The target is the ATP-dependent Clp protease adaptor ClpS from Bacteroidota.

Target sequence: MNTTEPYKAESEEADLLVADGNRYQLVVWNDEVNTFQWVIETLIEVCGHTPEQAEQSAMIIHTKGKYAVKEGAYNVLKSMRDTIVERGINATIEELSEK

Starting antibody Fv, with heavy chain (HC) and light chain (LC) each numbered sequentially: VH: EVQLVQSGAEVKKPGSSVKVSCKASGGTFRDLAISWVRQAPGQGLEWMGVILPGYGLTNYAQKFQGRVTITADESTSTAYMELSSLRSEDTAVYYCAREVNSNNPDDSWGQGTLVTVSS VL: NFMLTQPHSVSESPGKTVTISCTRSSGSIRELFVQWYQQRPGSAPTTVIYEDNKRISGVPDRFSGSIDSSSNSASLTISGLKTEDEADYYCQSFDTSVLDWVFGGGTKLTVL

Predicted complex (target, then binder):
Amino acid sequence: MNTTEPYKAESEEADLLVADGNRYQLVVWNDEVNTFQWVIETLIEVCGHTPEQAEQSAMIIHTKGKYAVKEGAYNVLKSMRDTIVERGINATIEELSEK
Amino acid sequence: EVQLVQSGAEVKKPGSSVKVSCKASGGTFRDLAISWVRQAPGQGLEWMGVILPGYGLTNYAQKFQGRVTITADESTSTAYMELSSLRSEDTAVYYCAREVNSNNPDDSWGQGTLVTVSS
Amino acid sequence: NFMLTQPHSVSESPGKTVTISCTRSSGSIRELFVQWYQQRPGSAPTTVIYEDNKRISGVPDRFSGSIDSSSNSASLTISGLKTEDEADYYCQSFDTSVLDWVFGGGTKLTVL
Repeated sequence: MNTTEPYKAESEEADLLVADGNRYQLVVWNDEVNTFQWVIETLIEVCGHTPEQAEQSAMIIHTKGKYAVKEGAYNVLKSMRDTIVERGINATIEELSEK
Repeated sequence: EVQLVQSGAEVKKPGSSVKVSCKASGGTFRDLAISWVRQAPGQGLEWMGVILPGYGLTNYAQKFQGRVTITADESTSTAYMELSSLRSEDTAVYYCAREVNSNNPDDSWGQGTLVTVSS
Repeated sequence: NFMLTQPHSVSESPGKTVTISCTRSSGSIRELFVQWYQQRPGSAPTTVIYEDNKRISGVPDRFSGSIDSSSNSASLTISGLKTEDEADYYCQSFDTSVLDWVFGGGTKLTVL
């Protein structure tokens, strides 16, 4: 979220829940330390991927460097992102490019 | 350094199949990701699919789904691409190539295999 | 499905700078990393840029990759052009809607 407004009152998370009509994506990034299998397990357990989805996602992450593994509301994705990062896997939340 | 050496040129009839091999030397075969890319005469590059030999996982381009099979044999460090139901428009040079990413930042391409499909 | 559109040809004089564009037709160019390939006449392609802007070992630093979100495009820039840079150049990215790798149509670079 790059938007700042001087009159935002409470938390940025609460503002996103109320005002944000935009959707977000959870991006997982390849790295040199996490095994292919660990990424698969994380996608299943944290993002709710089927085994087939997780294998395909992990293949894309591994071969092409990153993949948007989930789309949704910021607060839902934040919980997933924080859990993935706790597991040692790089992940970010990105706003969908539709203007 | 990984080197990829492909099987020789083939002439095929429409309706038949071709199987092109890609032998890897150097590196650790099971850690590679091997893609297949083709190029018709005078045309651009066209991705066909990829295999991760250590996991036996494949992904195929939509255009070739149902006609292409990519396999790997770890004991010989060789990947294979088989294309069935050949047509004249399948005449092309077929390349195998190692996928490049931050884990494997080194490039390697096979020399190419010309497959000619004619009556 | 999206397409990656490249100019059919570009030309420039030795010592000058050329930029080859790669425009994604739908969805964001930033969705997946872009790679760039060079193919000299009669040769197999080689990878020159991966992960948008990283050079393969041995590729001169006069080759650079970049992304422009506002035009939804990637660019390969070659400065200090040399006659040995004459080649076909291809961009590539991934189409998540069909789980398929997409090449651009290719650009023939002529160094005059």

Every structure and outcome here is a computed prediction, and none is a laboratory measurement.

## Trial 1: LC F94Y

LC F94Y, in CDR-L3, has a neutral influence on predicted binding. LC Phe94 rests against target Ile60, and tyrosine keeps that contact while also reaching target Lys64. Elsewhere, HC Leu57 loses touch with target Glu55. The added hydroxyl seems to fit without offering a net benefit, so the starting sequence remains the working design.

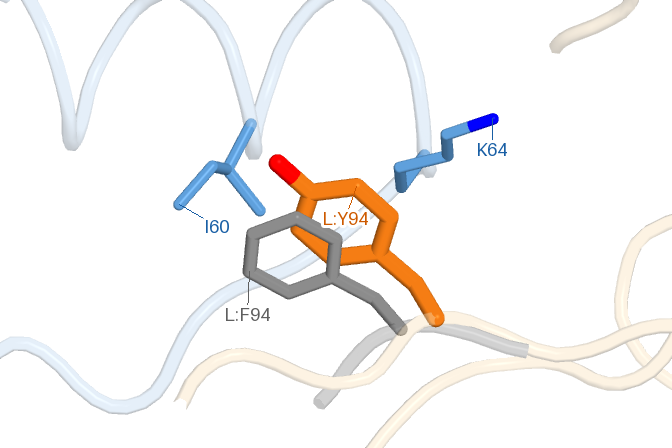
LC F94Y beside target Ile60 and Lys64, with the old side chain in gray, the new one in orange and target residues in blue. Throughout, dashed lines are the polar contacts of just the one model drawn; the description keeps to bonds found in a majority of the models.

## Trial 2: LC F33Y

The prediction places LC F33Y level with the working design. At this CDR-L1 position, either ring lies against target Trp29, Gly65 and Lys66. Tyrosine preserves the flat aromatic face, and its hydroxyl finds no new partner. LC Phe33 stays.

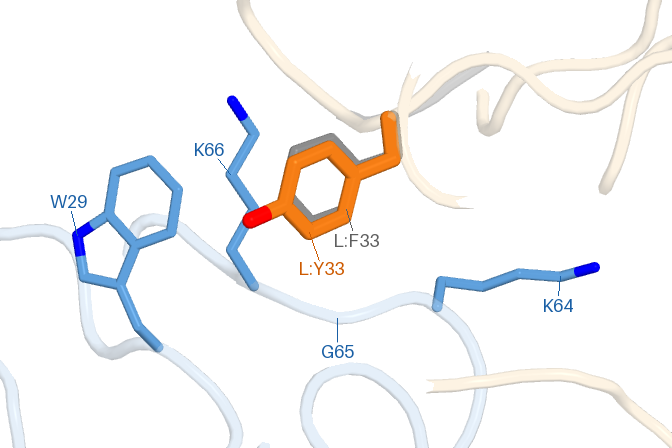
LC F33Y with target Trp29, Lys64, Gly65 and Lys66.

## Trial 3: LC F33R

The predicted effect of LC F33R is much weaker binding. Phenylalanine covers target Trp29, Gly65 and Lys66, but the arginine variant cannot be placed reliably, so its contacts are unknown. A reasonable inference is that it pays twice, losing the ring and bringing positive charge near the target's lysines. The mutation is dropped.

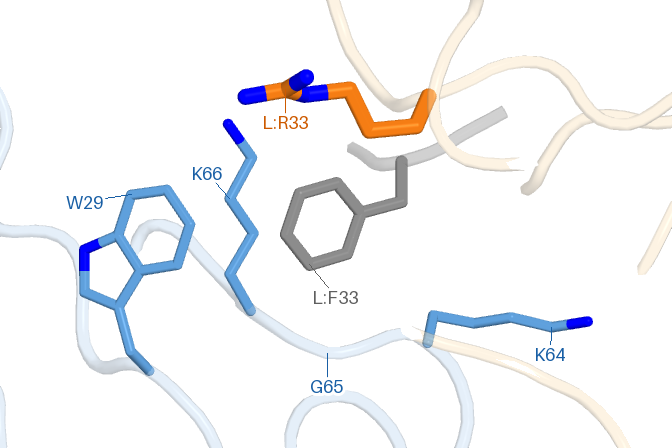
LC F33R with target Trp29, Lys64, Gly65 and Lys66.

## Trial 4: LC L32E

Following LC L32E, modelled binding is essentially unaltered. LC Leu32 in CDR-L1 leans on target Lys66, whereas glutamate only grazes target Lys66, Tyr67 and Ala68. Notice that nearby opposite charges do not guarantee a salt bridge.

The backbone of LC Arg30 also loses its hydrogen bond to target Lys66, while HC Leu52 and HC Asn101 gain contacts with target Thr63. These shifts may cancel, and leucine is retained.

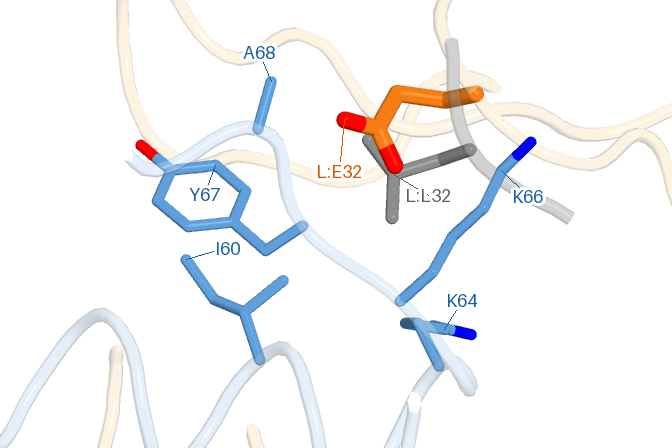
LC L32E with target Ile60, Lys64, Lys66, Tyr67 and Ala68.

## Trial 5: HC E99Y

The HC E99Y variant is expected to bind less tightly than the working design. HC Glu99 in CDR-H3 forms a salt bridge with target Lys64, which a bulky, neutral tyrosine cannot reproduce. No dependable binding arrangement emerges for the variant, so lost charge pairing is a plausible cause, though crowding could contribute. Glutamate stays.

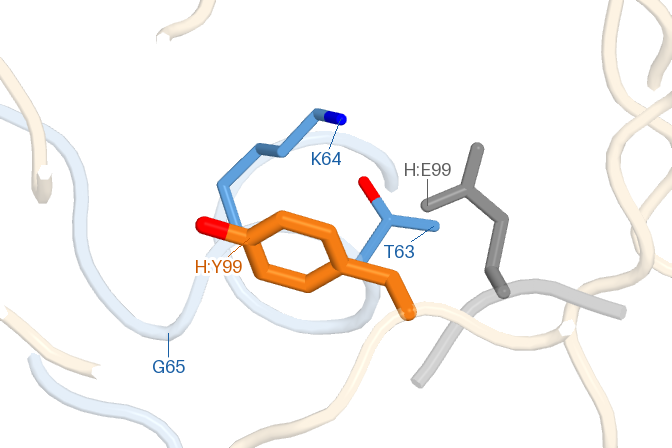
HC E99Y with target Thr63, Lys64 and Gly65.

## Trial 6: HC E99D

For HC E99D, computed binding shows parity with the working design. Aspartate is one methylene shorter than glutamate, yet still forms the salt bridge with target Lys64. Read alongside the tyrosine result, this suggests that negative charge matters more here than exact length. The working design is unchanged.

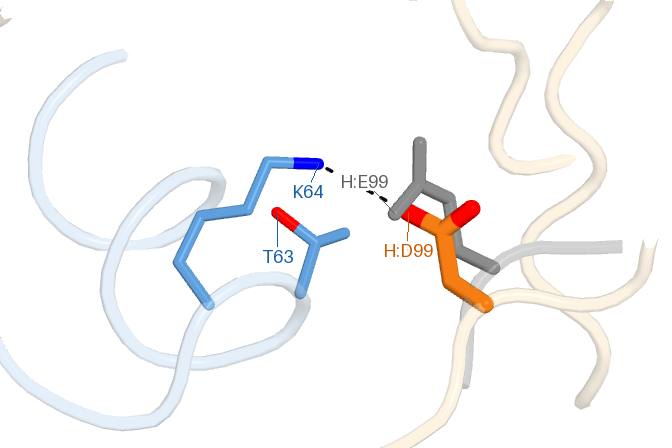
HC E99D with target Thr63 and Lys64.

## Trial 7: HC L52D

HC L52D, in CDR-H2, is predicted to disfavor binding. Leucine nestles against target Phe36 and Met59, while the aspartate variant's position on the target is uncertain. A carboxylate sheds water reluctantly, and these nonpolar side chains offer little in return, which probably explains the loss. HC Leu52 is kept.

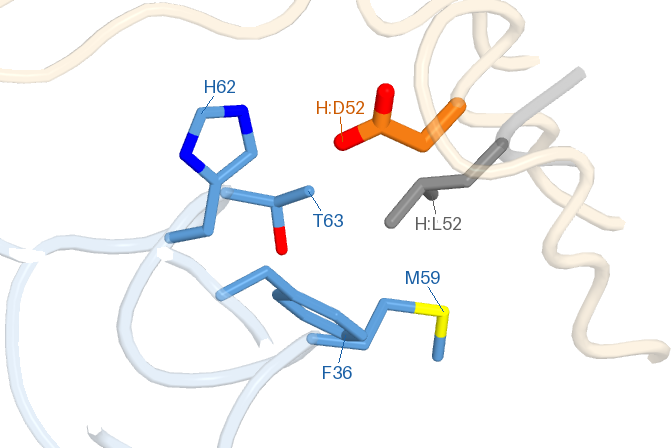
HC L52D with target Phe36, Met59, His62 and Thr63.

## Trial 8: HC T58N

Modelling puts HC T58N on a level with the working design. Both threonine and asparagine merely brush target Met59 from CDR-H2. That methionine gains contact with HC Asn59 and loses it with HC Leu57, apparently an even exchange. The mutation is not carried forward.

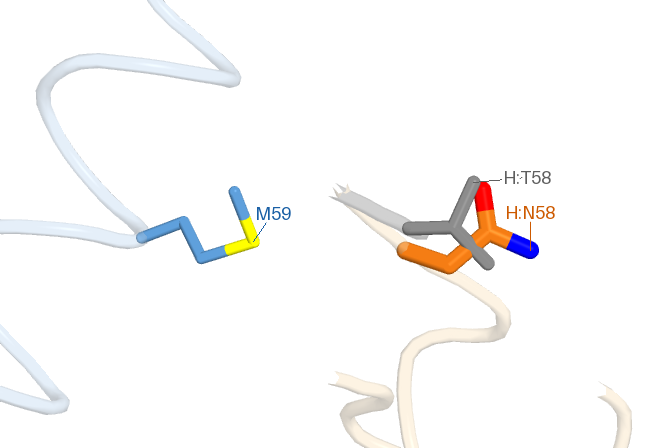
HC T58N with target Met59.

## Trial 9: LC W101D

The expected effect of LC W101D is much stronger binding. Tryptophan in CDR-L3 simply lies against target Lys64, whereas aspartate forms a salt bridge with it. Since HC Glu99 also pairs with this lysine, both chains now offer it an acid, which probably suits its charged tip better than a large ring.

HC Leu52 also gains contact with target His62 and Thr63, and HC Asn59 with target Met59, suggesting that the target helix settles closer. This variant becomes the working design.

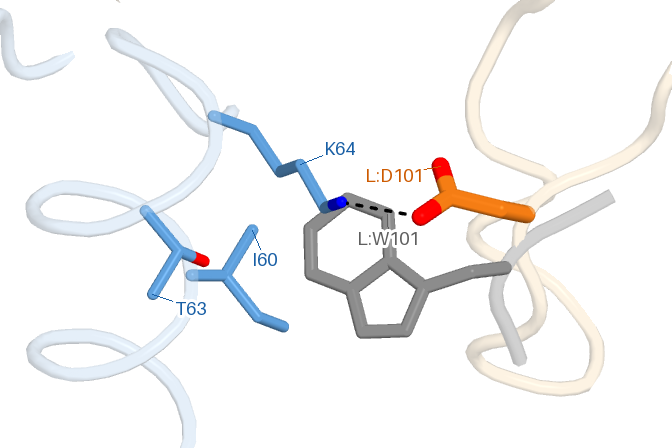
LC W101D with target Ile60, Thr63 and Lys64.

## Trial 10: LC L32M

Following LC L32M, predicted binding is enhanced. Leucine touches target Lys66, while methionine lies against both target Lys64 and Lys66. Lysine has a hydrocarbon stem beneath its charge, and a flexible, nonpolar side chain may follow those stems better than branched leucine or charged glutamate. LC Leu99 also gains contact with target Ile60. The mutation joins LC W101D in the working design.

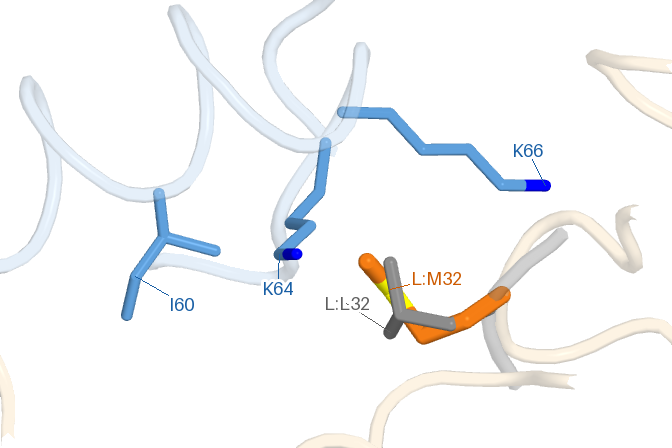
LC L32M with target Ile60, Lys64 and Lys66.

## Trial 11: LC T96Y

The LC T96Y variant is predicted to bind less tightly than the working design. Threonine in CDR-L3 sits against target Tyr67, and so does its replacement, so the contacts do not explain the loss. The larger ring may be harder to accommodate. LC Thr96 stays.

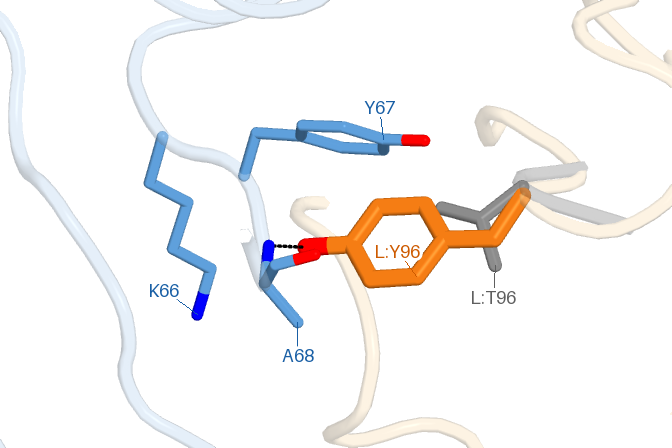
LC T96Y with target Lys66, Tyr67 and Ala68.

## Trial 12: HC Y55F

For HC Y55F, the computed result is parity with the working design. This CDR-H2 ring meets target Phe36 with or without its hydroxyl, so that group appears dispensable. A hydrogen bond that the working design makes between HC Asn103 and target Asn30 disappears without evident cost. Tyrosine is retained.

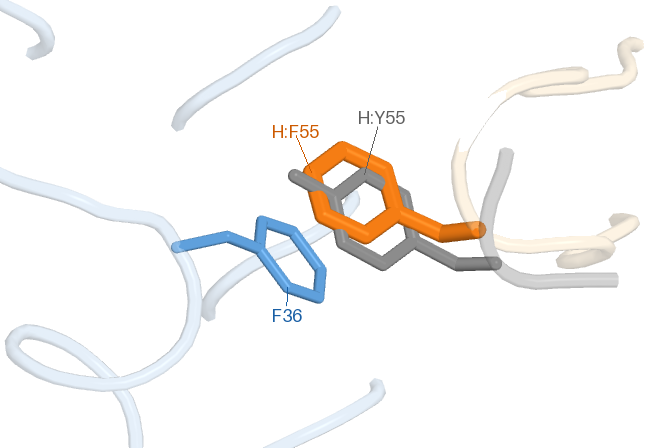
HC Y55F with target Phe36.

## Trial 13: LC F33N

LC F33N disfavors binding in the prediction. Asparagine makes a hydrogen bond to the backbone of target Lys64 but gives up the ring's contacts with target Trp29, Gly65 and Lys66. With tyrosine tolerated and both arginine and asparagine costly, aromatic packing appears to be this position's main contribution. LC Phe33 stays.

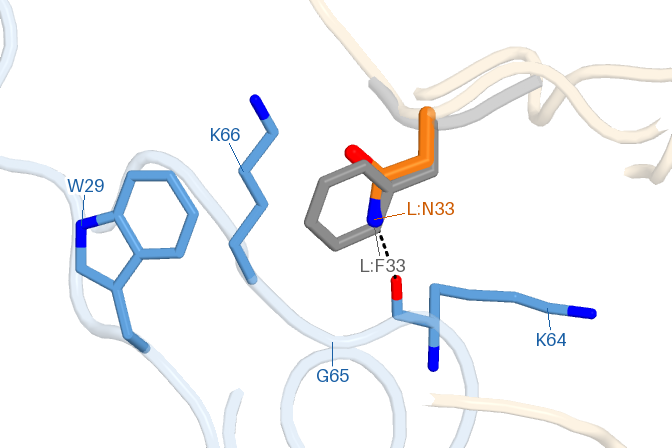
LC F33N with target Trp29, Lys64, Gly65 and Lys66.

## Trial 14: HC N101D

The calculation ranks HC N101D alongside the working design. Asparagine in CDR-H3 hydrogen-bonds to the backbone of target His62 and Thr63. Aspartate, which lacks the amide donor, only skims target Asn30 and His62. HC Asn103 also loses its hydrogen bonds to target Asn30 and the backbone of target Asp31. The contacts leave it unclear why these losses cost so little, and asparagine is kept.

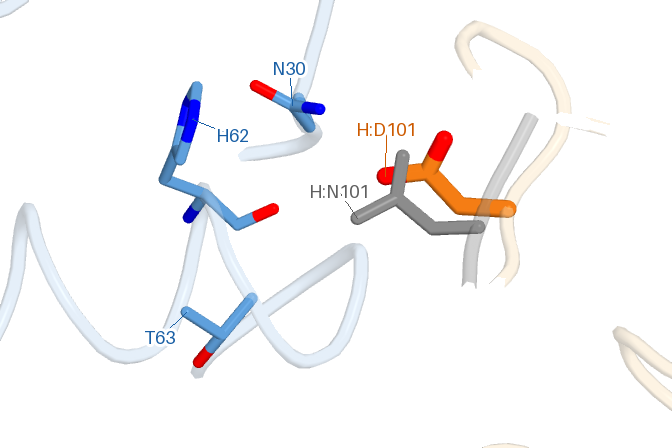
HC N101D with target Asn30, His62 and Thr63.

## Trial 15: HC Y55L

The HC Y55L variant is expected to bind about as well as the working design. Leucine takes over tyrosine's contact with target Phe36. Since phenylalanine also serves, nonpolar surface seems sufficient here, aromatic or not. The working design keeps HC Tyr55.

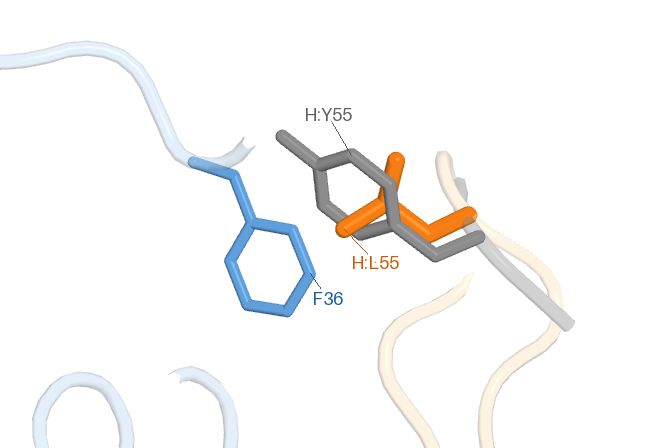
HC Y55L with target Phe36.

## The resulting design

The best design overall carries LC W101D + LC L32M. Its predicted binding is far better than that of the starting sequence, and its interface is modelled with confidence.

Final sequence: VH: EVQLVQSGAEVKKPGSSVKVSCKASGGTFRDLAISWVRQAPGQGLEWMGVILPGYGLTNYAQKFQGRVTITADESTSTAYMELSSLRSEDTAVYYCAREVNSNNPDDSWGQGTLVTVSS VL: NFMLTQPHSVSESPGKTVTISCTRSSGSIREMFVQWYQQRPGSAPTTVIYEDNKRISGVPDRFSGSIDSSSNSASLTISGLKTEDEADYYCQSFDTSVLDDVFGGGTKLTVL

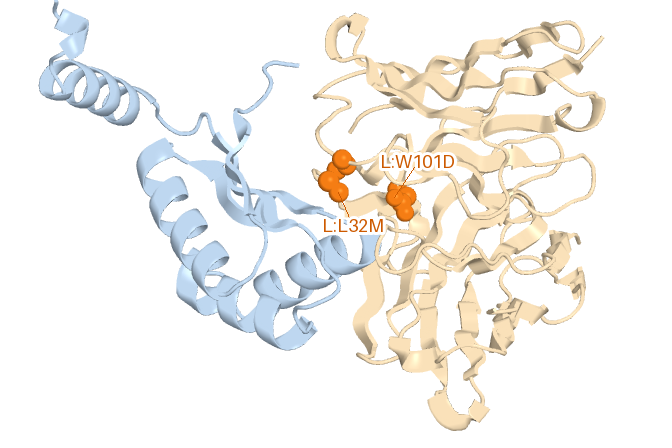
The whole final complex, with the target in pale blue, the binder in pale orange and the side chains changed by LC W101D + LC L32M as orange spheres.

## What ClpS wants from a binder

Above all, the predictions favor acidic partners for target Lys64: aspartate at LC 101 and either glutamate or aspartate at HC 99. Nearby, they favor flexible, nonpolar methionine at LC 32 against target Lys64 and Lys66, and an aromatic ring at LC 33 against target Trp29, Gly65 and Lys66.

The target's nonpolar patch at Phe36 and Met59 is covered by HC Leu52 and HC Leu57, with tyrosine, phenylalanine or leucine about equally acceptable at HC 55. The conservative changes tried at HC 58, HC 101 and LC 94 make little predicted difference.

The predictions argue against aspartate at HC 52, against tyrosine in place of the acid at HC 99 or the small threonine at LC 96, and against trading the LC 33 ring for asparagine or, especially, arginine. Overall, they favor pairing the charge of target Lys64 while preserving the nonpolar packing around it.